The target is a DUF5133 domain-containing protein from Streptomyces.

Target sequence, possibly one domain of the protein: MLLPDRNTVERLLRHYRTQEQSVLDGPCDLSVRRRFEDTAYTLCVLMGVRSTAEALVAAERYVATRASL

Starting nanobody, numbered sequentially along the chain like the target: QVQLVESGGGLVQAGGSLRLACIASGRTSSIIAMAWFRQAPGKEREFVAAIRWYAGDTYYGESVKGRFTISRDNAKNTVYLQMNRLKPEDTAVYFCAASNNYGLDPDVESEYEFWGQGTQVTVSS

The two are predicted to dock like this:
């Protein structure tokens, strides 16, 4: 399995953080929730894991400077 | 904008414990790491501890390793510093800091974009 592009993973993590906050702030339309679910799914695929929680941990460690070396 | 407010500082006898809290508000979705730094009178600001947002990886300054524990409650946008076995040399103003840079070196002060006003901790002998 090829290593995912670091900038892509970082961008998805930032999207996830923003979308997560939008969902937590109150009712949101279906398009926002759908994008949030799509972002979580994409992170799972890129990190090769089945759960969003595992994907967030793996992605965060991946984009950290020390983890990539 | 991100605002950080520290609490829990005070006066404690040597050997005692304190728990600091730092609450983040504003655009907190930009925070990916939080840290504590401290500054004693006449000294430069010193790294104490840091934690990453999702993985919870922790980092400690050598002088506090084994005595202090950093933890987080992401739902409350809060980080804590549990300080045990306090010594007079731990006396300082403790600052909460946050970074939006995933590539940060956790112990480097200039990597942190947002800072609180600080809370005084005084350890008497």

Every structure and binding outcome described here was computed rather than measured.

The first variant combined S29D in the nanobody's CDR1 with Y54H in CDR2, and predicted affinity was much lower than for the starting design. S29 had rested against target R17. Y54 had packed against target L13, Y16, R17, L56 and E60, with a hydrogen bond to E20 and a backbone one to E60. The variant had no reliable pose. Histidine may have been too small for that site, but either substitution could have been responsible.

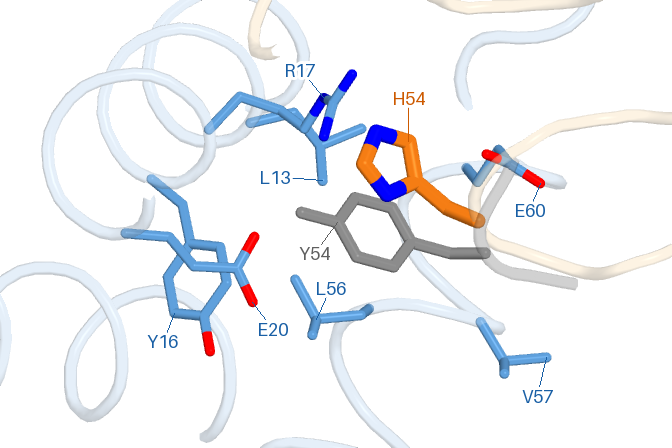
Y54H laid onto the earlier pose near target L13, Y16, R17, E20 and E60, with the old side chain gray, the new one orange and the target blue. Dashes in these pictures mark polar contacts in a single prediction; some don't hold up in repeat predictions, and the text doesn't count them.

Y102I, in CDR3, ranked far worse. The tyrosine had covered target E10, L13, R14 and V63, and with isoleucine the nanobody could not be placed confidently. In this background, the smaller side chain may have supplied too little contact.

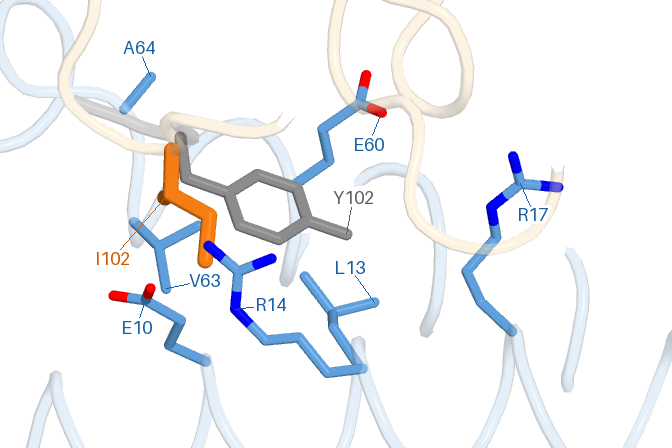
Y102I laid onto the earlier pose beside target E10, L13, R14 and V63.

With Y54F, predicted binding was sharply reduced, and no dependable pose emerged. Phenylalanine keeps the ring and lacks only the hydroxyl, which suggests that the tyrosine's hydrogen bond to target E20 was important.

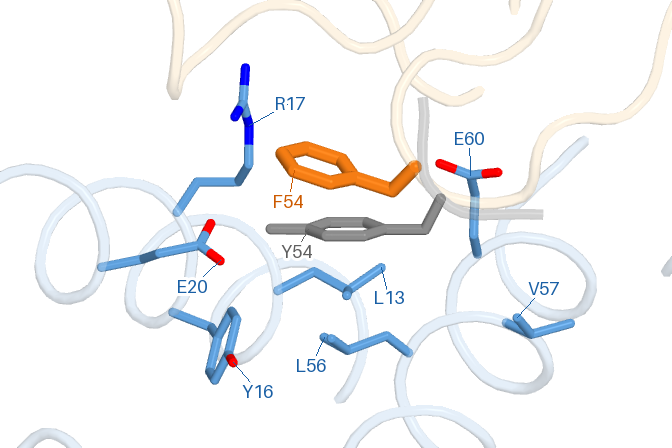
Y54F laid onto the earlier pose among target L13, Y16, R17, E20, L56 and E60.

Pairing S29K with A55K was computed to be highly unfavorable. A55, in CDR2, had sat against target V57 and R61, with a backbone hydrogen bond to E60. The new pose was uncertain. Both lysines put positive charge where the binder had touched a target arginine, so repulsion or crowding was plausible at either site.

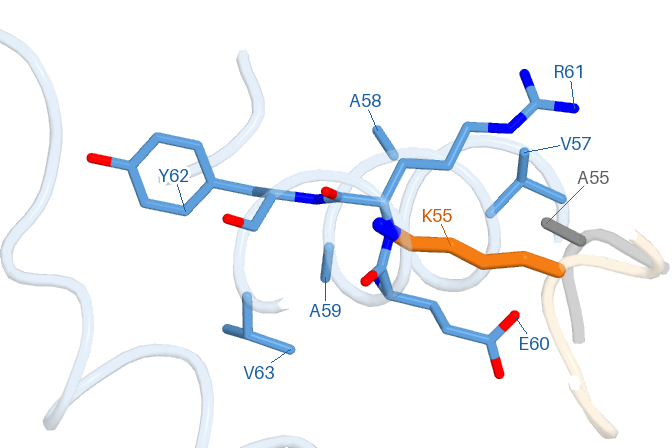
A55K laid onto the earlier pose near target V57, E60 and R61.

R52G, in CDR2, ranked worse. The arginine had packed against target A64, and the variant lacked a convincing pose. Glycine removes the side chain and loosens the backbone, either of which might have unsettled the loop.

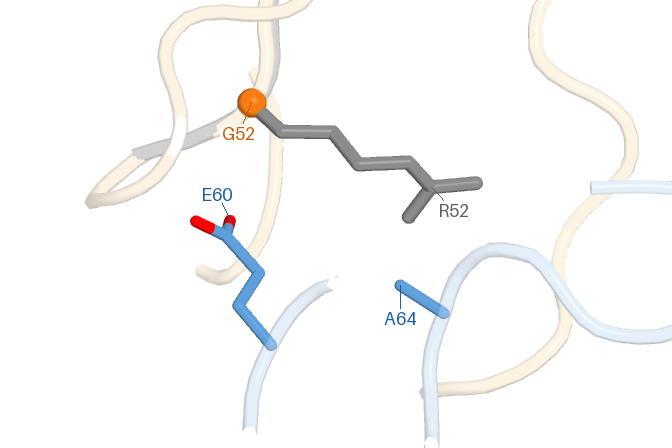
R52G with target E60 and A64.

Predicted affinity decreased steeply for I31M with Y54S, and the complex was not confidently modelled. I31, in CDR1, had made a backbone hydrogen bond to target R17, which methionine could in principle keep. Serine has neither the tyrosine's ring nor its reach toward E20, making it the likelier cause, though the effects were not separated.

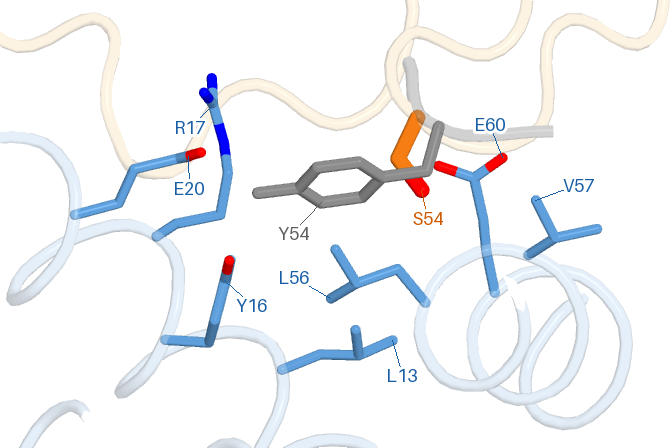
Y54S laid onto the earlier pose near target L13, Y16, R17, E20 and L56.

L104I, in CDR3, lowered predicted affinity and left the pose uncertain. The leucine had no consistent contact with the target, so contacts did not explain the result. Branching closer to the backbone may have altered the loop's shape.

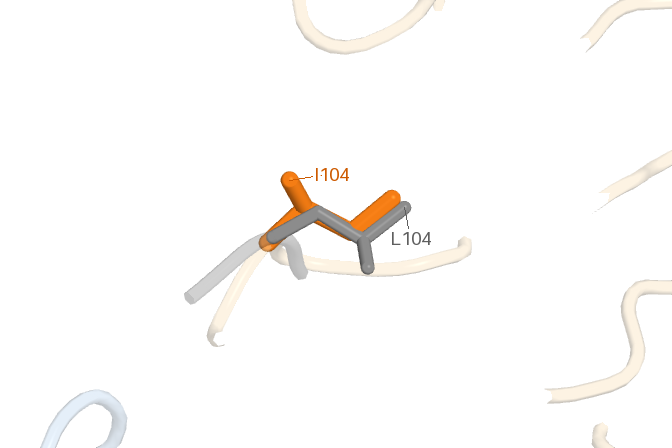
L104I, with no target residue close enough to be drawn.

R52Y ranked far worse, with no trustworthy pose. A stiff, neutral ring was apparently a poor replacement for the long, charged arginine beside target A64.

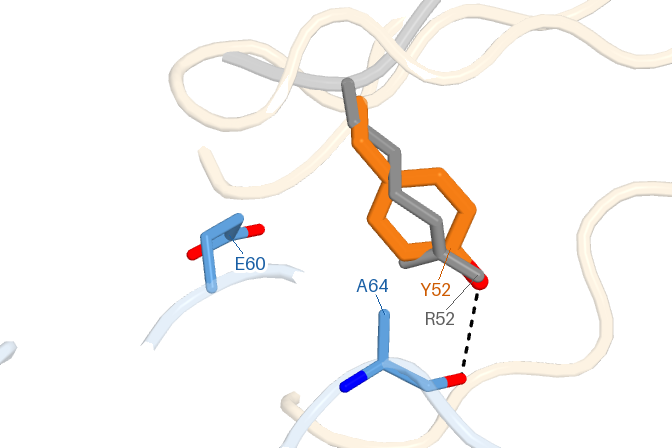
R52Y with target E60 and A64.

For A55L, predicted binding was greatly reduced and the placement was unreliable. Leucine might seem a good partner for target V57, but the alanine's backbone was already close enough to bond to E60, probably leaving little room for a larger side chain.

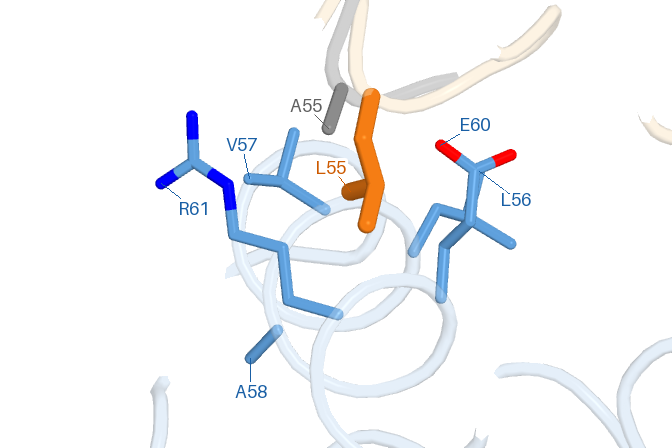
A55L laid onto the earlier pose beside target V57, E60 and R61.

A55F was computed to be strongly unfavorable and also gave no clear pose. Its bulky ring fitted the same inference of limited space against target V57 and R61.

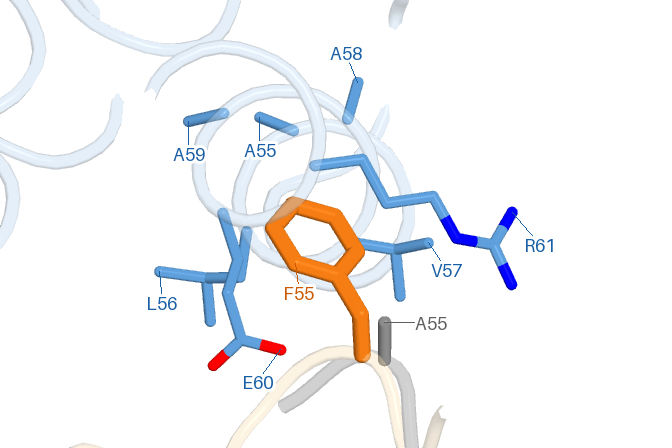
A55F laid onto the earlier pose beside target V57, E60 and R61.

T28I together with A55L ranked far worse than the starting design, which was still the running best. T28, in CDR1, had formed a backbone hydrogen bond to target R17, and the variant's contacts could not be assigned reliably. A55L alone had already caused a large predicted loss, so this said little about T28I.

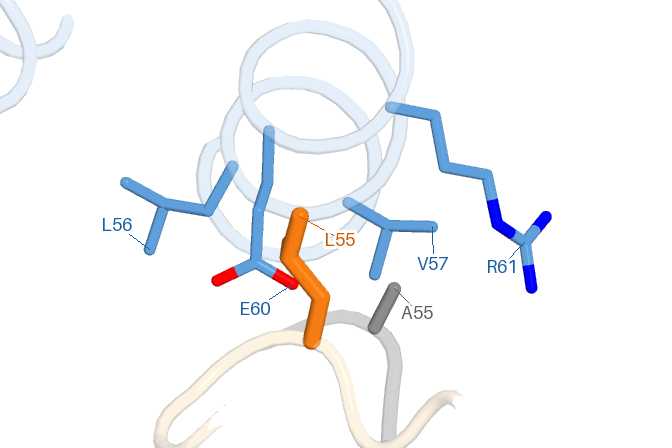
A55L laid onto the earlier pose near target L56, V57, E60 and R61.

With T28K, predicted affinity increased. The lysine kept the backbone hydrogen bond to target R17 and added packing against Q21. Its longer side chain probably reached surface that threonine could not. This variant became the running best.

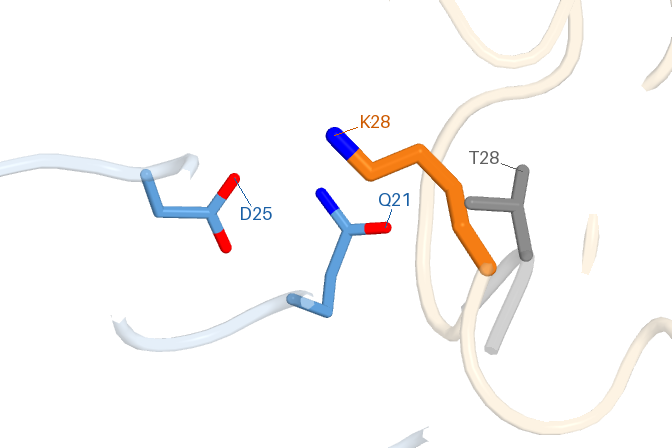
T28K with target Q21 and D25.

Adding W53H in CDR2 and Y102I improved predicted binding. Like the tryptophan, H53 packed against target R17 and made a backbone hydrogen bond to E60. I102 kept the contacts with target E10, L13, R14 and V63 but lost one that the tyrosine had made with E60 in the running best. Binder R52 now packed against E60 instead.

Y102I had been very unfavorable alone, so its predicted effect apparently depended on W53H, T28K or both. The smaller side chains may have let the loops settle differently around E60. Both substitutions were carried forward.

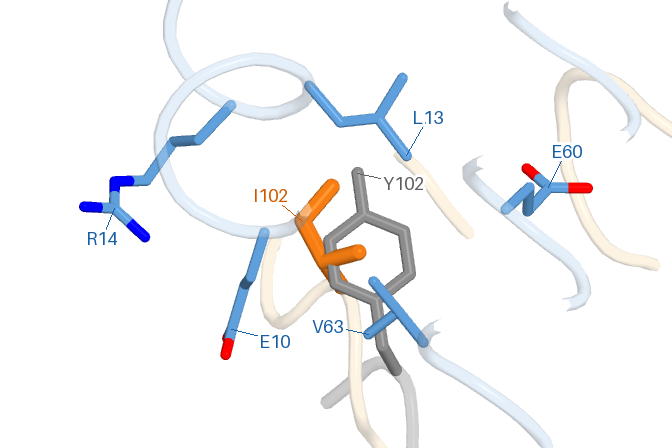
Y102I with target E10, L13, R14, E60 and V63.

S30T in CDR1, combined with Y54F, ranked far worse than the running best. The nanobody shifted: T30 lay against target T52 and A53, whereas S30 had hydrogen-bonded to target T18. F54 left the tyrosine's site for target V23 and F36. Binder R52, A55 and I102 also lost their contacts with target A64, R61 and R14, respectively. The shift was consistent with the Y54 hydroxyl anchoring the pose, although S30T may have contributed.

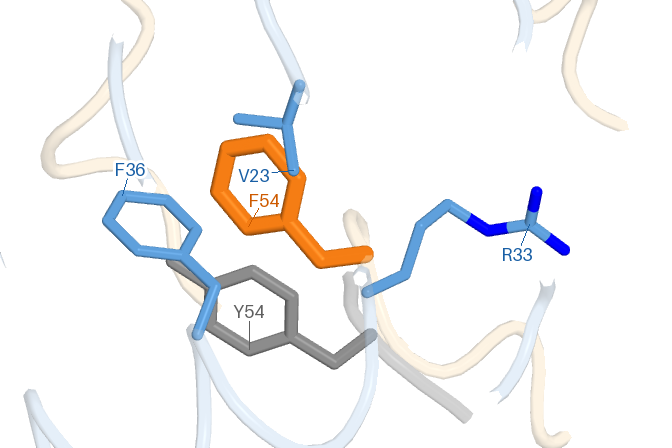
Y54F near target V23, R33 and F36, with the old binder laid onto the new pose.

Predicted affinity was higher with S30D plus G103S in CDR3. D30 gave up the hydrogen bond to target T18 and found no consistent partner. G103 had grazed target R6, E10 and V63, while S103 grazed only the last two. These contacts did not account for the gain. Aspartate might have complemented the nearby target arginines, or serine might have steadied CDR3. The pair joined the running best.

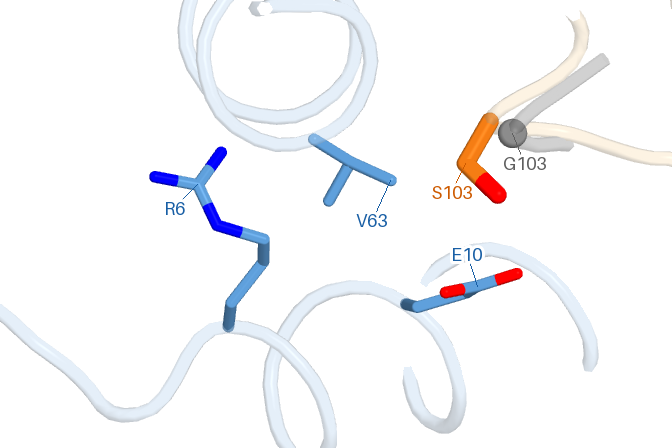
G103S with target R6, E10 and V63.

R52K was computed to be very unfavorable. Arginine had packed against target E60 and A64, but lysine only brushed them. The pose moved, and binder Y54 lost its packing on target E20, N100 its backbone hydrogen bond to R14, and I102 its contact with V63. Positive charge alone was evidently insufficient, suggesting a need for arginine's length and flat guanidinium group.

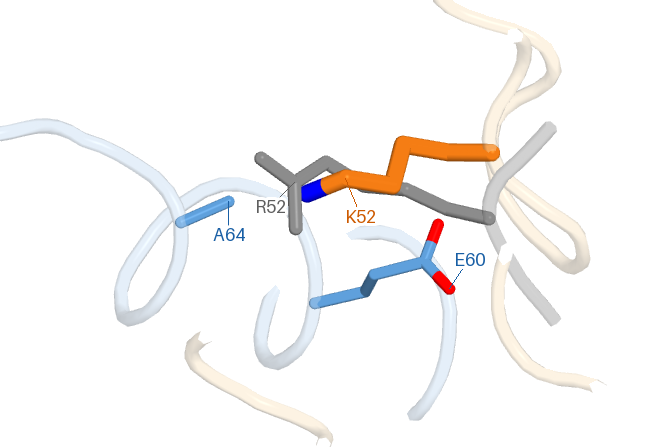
R52K with target E60 and A64.

The best design overall carried T28K, S30D, W53H, Y102I and G103S. It ranked far better than the start, and its interface was predicted with confidence.

Final sequence: QVQLVESGGGLVQAGGSLRLACIASGRKSDIIAMAWFRQAPGKEREFVAAIRHYAGDTYYGESVKGRFTISRDNAKNTVYLQMNRLKPEDTAVYFCAASNNISLDPDVESEYEFWGQGTQVTVSS

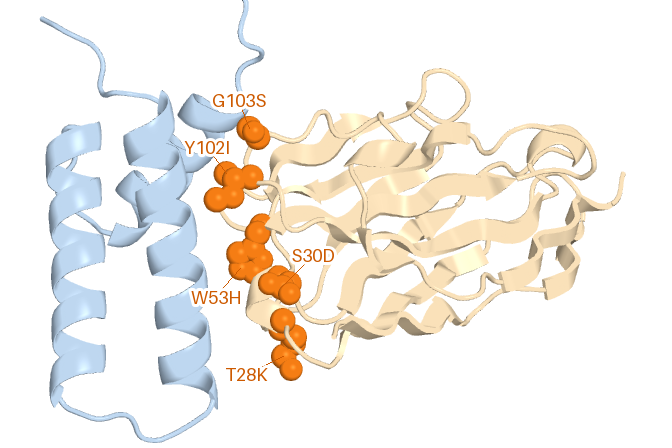
The whole final complex, with the target pale blue, the binder pale orange and the side chains that differ from the start as orange spheres.

On this target's helical surface, the predictions favor a binder centered on CDR2. They favor tyrosine at 54, with its ring among target L13, Y16, R17 and L56 and its hydroxyl available to E20. Around it, they favor arginine at 52 against target E60 and A64, a small alanine at 55 against V57 and R61, and the retained D57 salt bridge to target R61. Binder positions 53 to 55 all make modelled backbone hydrogen bonds with target E60.

CDR1 and CDR3 complete the predicted interface through backbone hydrogen bonds to target R17 and R14. Here the predictions favor a long lysine at 28 to reach target Q21, and hydrophobic contact from position 102 with target L13 and V63. Isoleucine was favored there only alongside H53 and K28, and D30 and S103 were supported only as a pair. The changes to avoid, according to the predictions, are removing the Y54 hydroxyl, adding bulk at 55, replacing R52 even with lysine, and swapping L104 for isoleucine.